The target was a MaoC-like domain-containing protein from a Candidatus Lokiarchaeota archaeon.

Target sequence: MNETSFKVENLTVGQELPSYSVKVESKIYRRYNRLIREINPIHLNKSYAQKLGFENIVVAGNFLFTFIPKWILDWIPIPSALKKATVYFENPVYPDEEIIHKGTIQEIEELSGQIKVICEYHVEKGDGTPTSKGKIILNFKK

Starting antibody Fv, numbered sequentially along each chain: VH: EVQLVESGGGLVQPGGSLRLSCAASGFTFSLYPMHWVRQAPGKGLEWVAAINSNTGSTYYADSVKGRFTISADTSKNTAYLQMNSLRAEDTAVYYCSRPKNLFDLGVWGQGTLVTVSS VL: DIQMTQSPSSLSASVGDRVTITCRASQDISDYLAWYQQKPGKAPKLLIYSADTLQSGVPSRFSGSRSGTDFTLTISSLQPEDFATYYCQQSYEVRVTFGQGTKVEIK

Co-folded model of the target and the binder:
Amino acid sequence: MNETSFKVENLTVGQELPSYSVKVESKIYRRYNRLIREINPIHLNKSYAQKLGFENIVVAGNFLFTFIPKWILDWIPIPSALKKATVYFENPVYPDEEIIHKGTIQEIEELSGQIKVICEYHVEKGDGTPTSKGKIILNFKK
Amino acid sequence: EVQLVESGGGLVQPGGSLRLSCAASGFTFSLYPMHWVRQAPGKGLEWVAAINSNTGSTYYADSVKGRFTISADTSKNTAYLQMNSLRAEDTAVYYCSRPKNLFDLGVWGQGTLVTVSS
Amino acid sequence: DIQMTQSPSSLSASVGDRVTITCRASQDISDYLAWYQQKPGKAPKLLIYSADTLQSGVPSRFSGSRSGTDFTLTISSLQPEDFATYYCQQSYEVRVTFGQGTKVEIK
Repeated sequence: MNETSFKVENLTVGQELPSYSVKVESKIYRRYNRLIREINPIHLNKSYAQKLGFENIVVAGNFLFTFIPKWILDWIPIPSALKKATVYFENPVYPDEEIIHKGTIQEIEELSGQIKVICEYHVEKGDGTPTSKGKIILNFKK
Repeated sequence: EVQLVESGGGLVQPGGSLRLSCAASGFTFSLYPMHWVRQAPGKGLEWVAAINSNTGSTYYADSVKGRFTISADTSKNTAYLQMNSLRAEDTAVYYCSRPKNLFDLGVWGQGTLVTVSS
Repeated sequence: DIQMTQSPSSLSASVGDRVTITCRASQDISDYLAWYQQKPGKAPKLLIYSADTLQSGVPSRFSGSRSGTDFTLTISSLQPEDFATYYCQQSYEVRVTFGQGTKVEIK
């Protein structure tokens, strides 16, 4: 959907967002760690993470959260509409795992000159293991 | 102010037909699915049907499927319930409603009485 | 369909009493549970949504809670205007379903 074809009136309370699947590729994550100069060994050193009870290095929450704006802008390509997103991490995500983003429009508030859309979302692995959840707030001018 | 107003209720013989209307005002109609809920005299609430006017998707309770048709006209801000092959057990007050949060029915009309009797 | 089992079907109470009404869902519905109040001849009125969130204008003596698939509506100190029938409703899916109702009567 491009910006010129989008109408906020086509959104409905209870509507599911289009799902968004992504593989968390090791090579890309290692490049991200290098770029941000990551120093936390839980994200870099497998042996260290395993001592803490994890299967592998743990993909950083900040990296995972970057998928939220991409998901939403693929759906509605209006960057100014995305006002807020929150996240609560439930289970670790490891390199090379696939994660699936799913969401629903929970509430729409009509304000003078604006429409506020509140979505709830969750992220899970291919086997259904929940990895994170949160809210997304969009705002559209009428 | 957000309002829903039902109309079209009345007395009808078994096997007959009736069309109910739900006129909406004070909100953008397409943003919300519309629901019909009925209540037989002295009984509890029973969900009947819902429509998403943007997708055209319709949903029906098993007790009415094949006999009732929900529809909407977004240009008139009105939802409809076409009731065919009416039975005595369809006697009820029929409410239209729309959600507040997901499917929490936050806005209700006053109801319209349908009586199916010989 | 998701079945909602509500109890009791009726109760008698005095002004000032603490009243508890329970509702059980036939499957997990997360927090997607609403409570309604209905007085004779009137449409239902939404009291609580998302299991425990009070609708605007609802007195704080009303509260809701969840334990798994069990949900509770509590009126901490019953008032004369609270004598009504109460319904739970799952709001988990578009095909909403209601409990059978609980009539709260004056003793």

All structures and binding changes described here were predicted by computation, not observed in experiments.

## Step 1: heavy Asn54Gln

Heavy Asn54, in CDR-H2, lay against target Asn10 and hydrogen-bonded to Thr12 and to the backbone of Glu9 and Asn10. With Asn54Gln in place, the binder was predicted to fall far below the incumbent (the best design so far), which stayed. The variant could not be placed reliably on the target. Glutamine carries the same amide one carbon farther out, perhaps too far for these closely spaced partners.

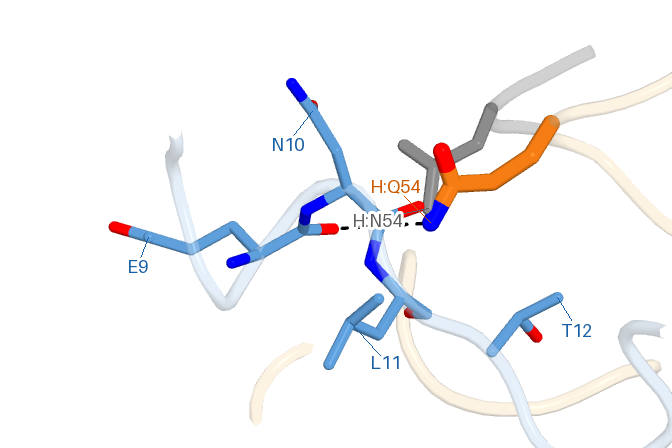
Heavy Asn54Gln beside target Glu9, Asn10, Leu11 and Thr12, with the old side chain gray, the new one orange and target residues blue. These views use one predicted model apiece and draw its polar contacts as dashes; the discussion ignores those that don't recur across predictions.

## Step 2: heavy Phe27Tyr

Heavy Phe27, in CDR-H1, only grazed target Glu110. Introducing Phe27Tyr left predicted binding about steady, and the substitution was dropped. Tyrosine was equally peripheral, its hydroxyl apparently finding no partner. Elsewhere, heavy Asn101 gained a hydrogen bond to target Glu107, while heavy Lys100 lost its salt bridge there and heavy Pro33 left target Thr12.

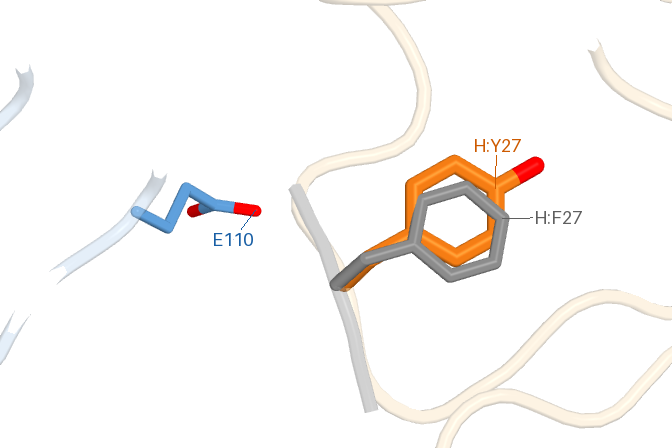
Heavy Phe27Tyr near target Glu110.

## Step 3: heavy Leu31Trp + Tyr32Ala

In CDR-H1, heavy Leu31 nestled against target Glu9, Ile108 and Glu110 and made a backbone-to-backbone hydrogen bond with Val13. Heavy Tyr32 rested on target Val13 and hydrogen-bonded to the Ile108 backbone. The variant showed a large loss in computed affinity and was discarded. No trustworthy binding mode emerged. Tryptophan may have been too bulky, or alanine may have uncovered Val13; the pairing left this open.

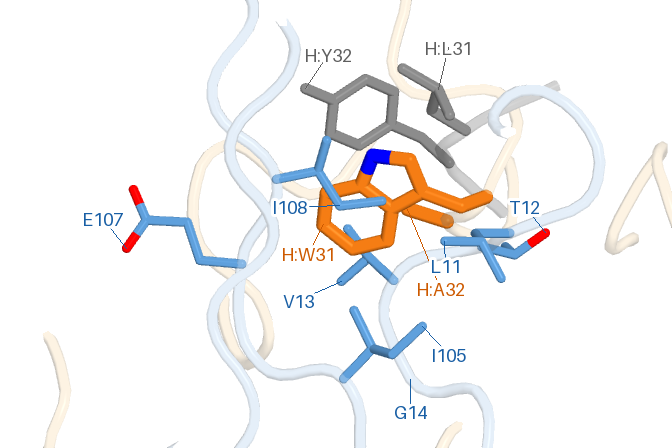
Heavy Leu31Trp + Tyr32Ala laid onto the earlier design's pose, near target Thr12, Val13 and Ile108.

## Step 4: heavy Pro33Ala + Leu102Pro

Heavy Pro33 touched target Thr12 and Val13, while heavy Leu102, in CDR-H3, lay on target Gln106 and paired with its backbone. The double substitution was predicted to be a major setback, and the incumbent stood. The variant's position on the target was uncertain. Proline lacks a backbone NH and restricts loop shape, so it could have disrupted the Gln106 pairing, though Pro33Ala may also have contributed.

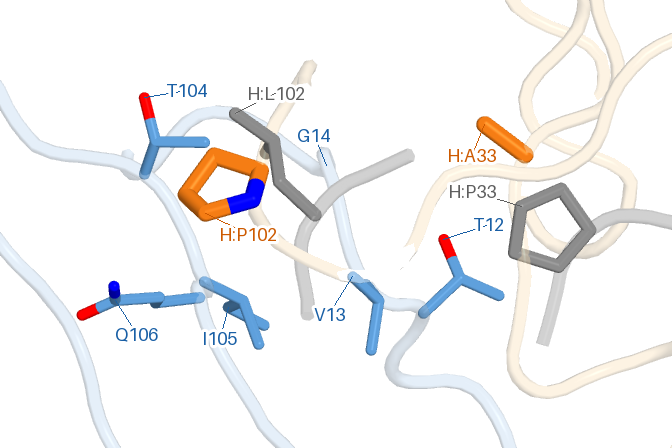
Heavy Pro33Ala + Leu102Pro with target Thr12, Val13, Thr104 and Gln106.

## Step 5: heavy Lys100Arg

Heavy Lys100, in CDR-H3, formed a salt bridge with target Glu107. Put simply, Lys100Arg made the modelled binder stick far less tightly, and it was rejected. Arginine still formed the bridge, so the contacts did not explain the loss. Conserving charge was evidently not enough.

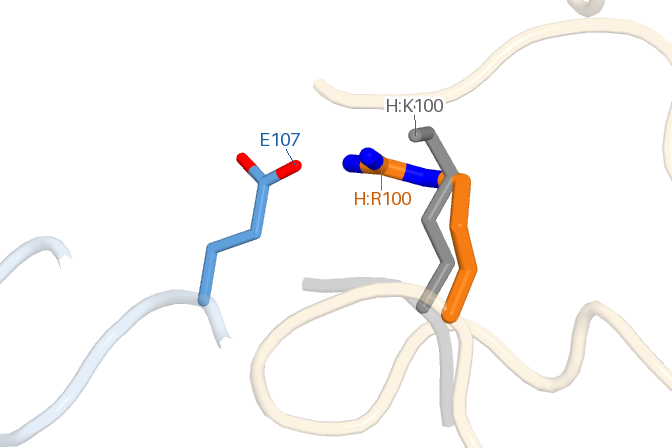
Heavy Lys100Arg beside target Glu107.

## Step 6: heavy Thr28Trp + Asn52Gln

Heavy Thr28 hydrogen-bonded to target Glu110 through both backbone and side chain, and heavy Asn52 leaned on target Thr12. With both substitutions in place, the binder was predicted to roughly match the incumbent, which was retained. Trp28 kept the backbone bond and spread over target Val8, Glu9 and Ile115, whereas Gln52 merely brushed Gly14. Neighboring hydrogen bonds were also reshuffled. New nonpolar contact may have just offset what was lost.

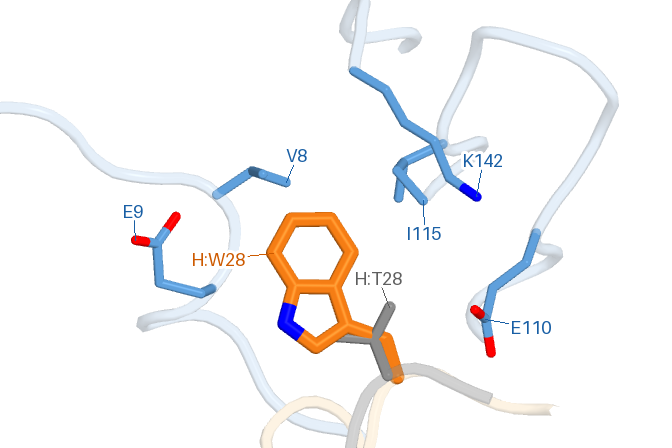
Heavy Thr28Trp with target Val8, Glu9, Glu110 and Ile115.

## Step 7: heavy Asn101Lys

Heavy Asn101, in CDR-H3, made only glancing contact with target Gln106 and Glu107. Introducing Asn101Lys gave tighter predicted binding, and this variant became the incumbent. Lysine lay along both residues, while heavy Pro33 lost touch with target Thr12. The longer side chain probably filled unused space, and its charge may have suited acidic Glu107, although no salt bridge formed. That apparently outweighed the nearby like charge of target Lys135.

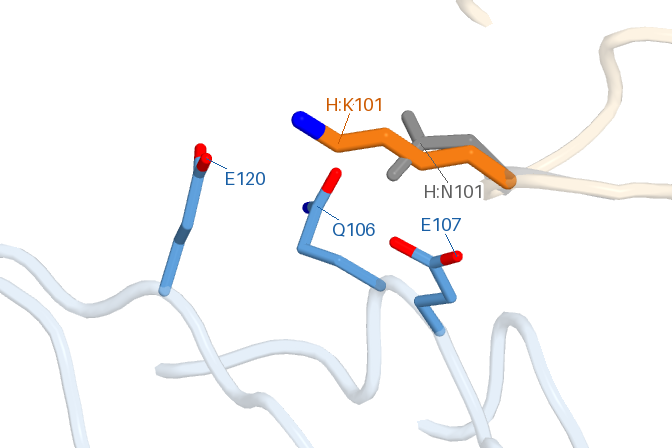
Heavy Asn101Lys with target Gln106, Glu107 and Glu120.

## Step 8: heavy Ser30Tyr + Lys100Tyr

Heavy Ser30 hydrogen-bonded to the target Glu9 backbone and, through its own backbone, to Thr12. Heavy Lys100 still bridged to target Glu107. This variant suffered a steep loss in predicted affinity and was set aside. It had no dependable modelled placement. A large ring may not have fitted serine's close quarters, and Tyr100 removed a charge, but neither effect was isolated.

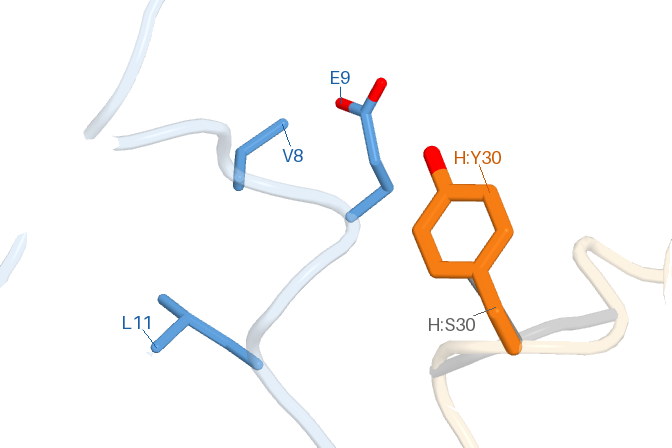
Heavy Ser30Tyr beside target Val8, Glu9 and Leu11.

## Step 9: heavy Lys101His + Leu102Ile

Heavy Lys101 lay along target Gln106 and Glu107, near Lys135, and heavy Leu102 held its packing and backbone bond with Gln106. The pair was likely a wash in predicted binding and was not adopted. Ile102 reproduced leucine's contacts. His101 touched only Glu107 but avoided the like-charge encounter, perhaps an even trade.

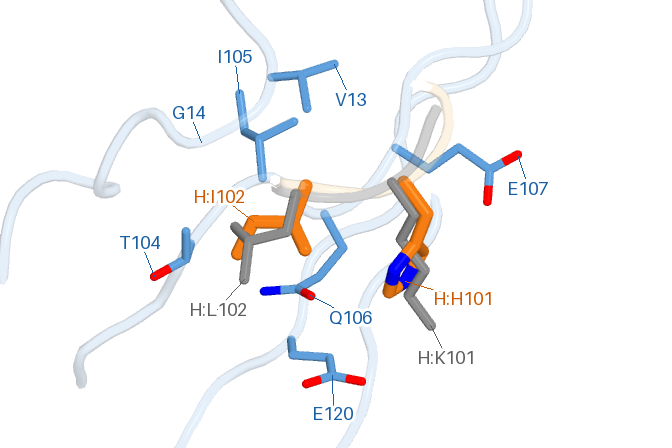
Heavy Lys101His + Leu102Ile with target Gly14, Gln106 and Glu107.

## Step 10: heavy Asn54His + light Tyr32Pro

Heavy Asn54 now hydrogen-bonded to target Thr12 and the backbone from Glu9 through Leu11. Light Tyr32, in CDR-L1, hydrogen-bonded to target Glu120. The substitutions made the modelled binder stick less tightly, so the incumbent remained. His54 rested on Asn10 and Thr12 but kept only the hydrogen bond to the Asn10 backbone, and light Pro32 made no lasting contact. Lost hydrogen bonds on either chain could have been responsible.

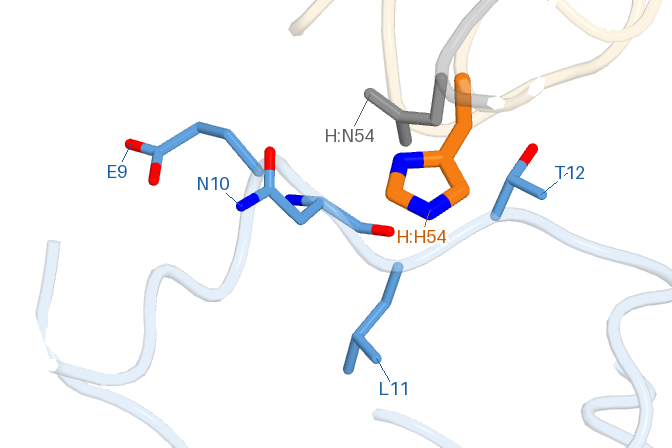
Heavy Asn54His beside target Glu9, Asn10, Leu11 and Thr12.

## Step 11: heavy Leu31Phe + Tyr32Phe

Heavy Leu31 still sat against target Glu9, Ile108 and Glu110, and heavy Tyr32 covered Val13 while bonding to the Ile108 backbone. With both phenylalanines in place, the binder was predicted to outbind the incumbent and replaced it. Phe31 preserved leucine's contacts, including the Val13 backbone bond, and also reached target Val8 and Ile115. Phe32 stayed on Val13 without the hydroxyl's hydrogen bond. Fuller coverage of this hydrophobic patch was a plausible cause, though neither substitution was tested alone.

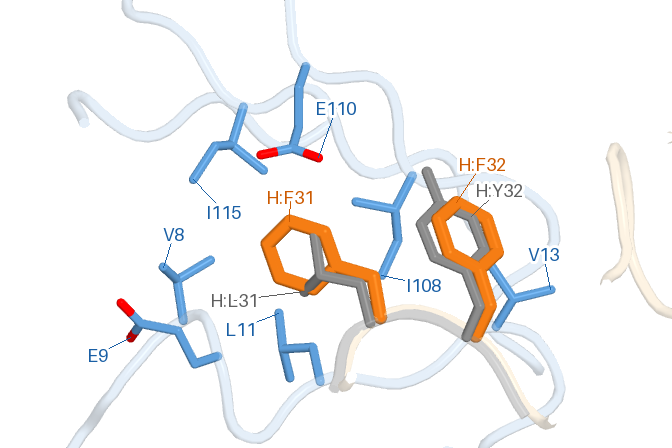
Heavy Leu31Phe + Tyr32Phe with target Val8, Val13, Ile108 and Ile115.

## Step 12: heavy Pro33Val

Heavy Pro33 now rested only on target Val13. Introducing Pro33Val brought little change in predicted binding, and proline was kept. Valine skimmed Thr12 and Val13, and heavy Leu102 stopped packing against target Gln106. Proline's ring therefore seemed replaceable, at least by another small nonpolar side chain.

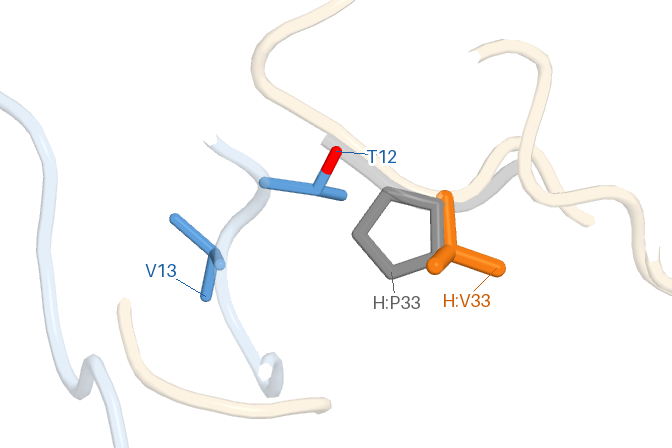
Heavy Pro33Val beside target Thr12 and Val13.

## Step 13: heavy Phe31Ser + Phe32Trp + Lys100Arg

Heavy Phe31 covered the patch around target Ile108 and Ile115, heavy Phe32 lay on Val13, and heavy Lys100 by now only brushed Gln106 and Glu107. The variant showed a severe loss in computed affinity and was abandoned. No convincing complex was obtained. Serine probably uncovered the patch and tryptophan may have crowded Val13, but Lys100Arg had already fared badly alone, so blame could not be assigned.

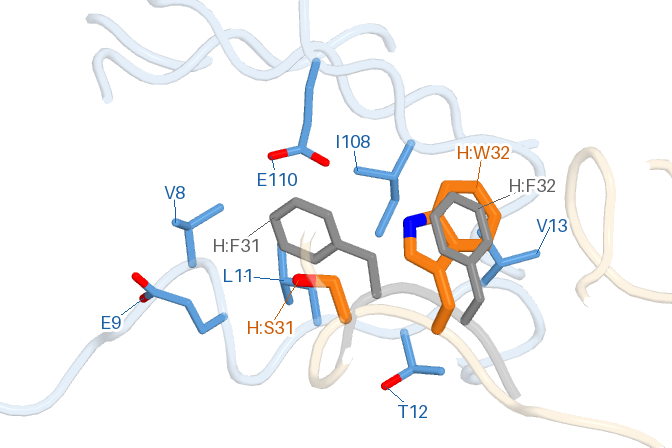
Heavy Phe31Ser + Phe32Trp laid onto the earlier design's pose, near target Val8, Val13, Ile108 and Glu110.

## Step 14: heavy Asn52Met + heavy Leu102Phe + light Thr53Asn

Heavy Asn52 touched target Thr12, heavy Leu102 packed and paired with target Gln106, and light Thr53, in CDR-L2, had no regular partner. The combination was predicted to be an improvement and became the incumbent. Met52 covered Thr12 and Gly14, while Phe102 kept leucine's contacts and extended to Gly14 and Thr104. Light Asn53 stayed off the target. Heavy Asn54 shifted from Glu9 and Asn10 toward Thr12, heavy Phe31 left Val8, and light Tyr32 gained a hydrogen bond to Gln106. Glycine has no side chain, so larger nonpolar groups could plausibly settle over Gly14, but the individual contributions remained unknown.

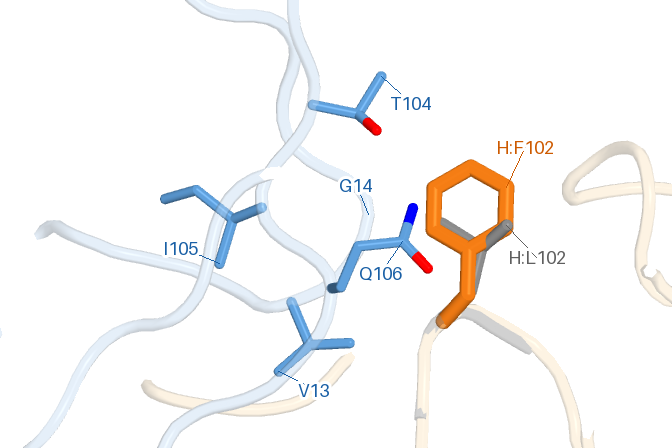
Heavy Leu102Phe with target Gly14, Thr104 and Gln106.

## The resulting design

The best design carried heavy Leu31Phe + Tyr32Phe + Asn52Met + Asn101Lys + Leu102Phe and light Thr53Asn. It was predicted to bind far better than the start, with a confidently modelled interface.

Final sequence: VH: EVQLVESGGGLVQPGGSLRLSCAASGFTFSFFPMHWVRQAPGKGLEWVAAIMSNTGSTYYADSVKGRFTISADTSKNTAYLQMNSLRAEDTAVYYCSRPKKFFDLGVWGQGTLVTVSS VL: DIQMTQSPSSLSASVGDRVTITCRASQDISDYLAWYQQKPGKAPKLLIYSADNLQSGVPSRFSGSRSGTDFTLTISSLQPEDFATYYCQQSYEVRVTFGQGTKVEIK

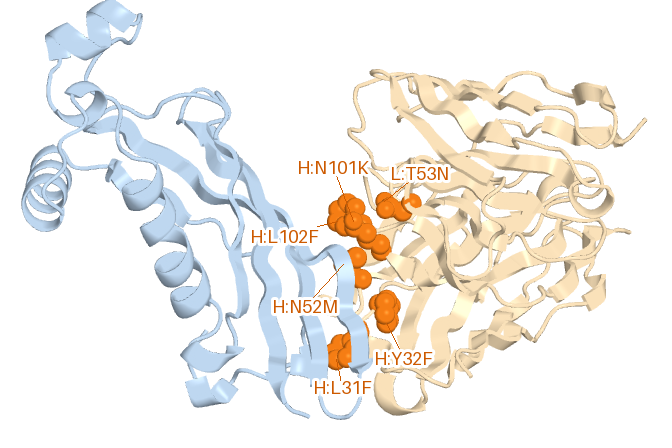
The whole final complex, with the target pale blue, the binder pale orange and side chains that differ from the start as orange spheres.

## What the predictions favored

The predictions favored nonpolar coverage of the target's Thr12–Gly14 loop and neighboring strands, mostly by the heavy chain. Phenylalanine suited heavy 31 over Ile108 and Ile115, heavy 32 over Val13, and heavy 102 over Gly14 and Thr104, with heavy Met52 and Phe103 also covering Gly14. Backbone pairing from heavy 31 to Val13 and heavy 102 to Gln106 persisted through every gain.

Small polar residues fitted the hydrogen-bonding sites: heavy Thr28 at Glu110, and heavy Ser30 and Asn54 along Glu9–Thr12. Light Tyr32 supplied a hydroxyl for Gln106 and Glu120. Lysine was favored at heavy 100 and 101, although the salt bridge from 100 did not last.

The clearest substitutions to avoid were glutamine at heavy 54 and arginine at heavy 100, each predicted to be very damaging alone. Also suspect, but tested only in combinations, were tyrosine at heavy 30 or 100, tryptophan or serine at 31, alanine or tryptophan at 32, alanine at 33, histidine at 54, and proline at heavy 102 or light 32.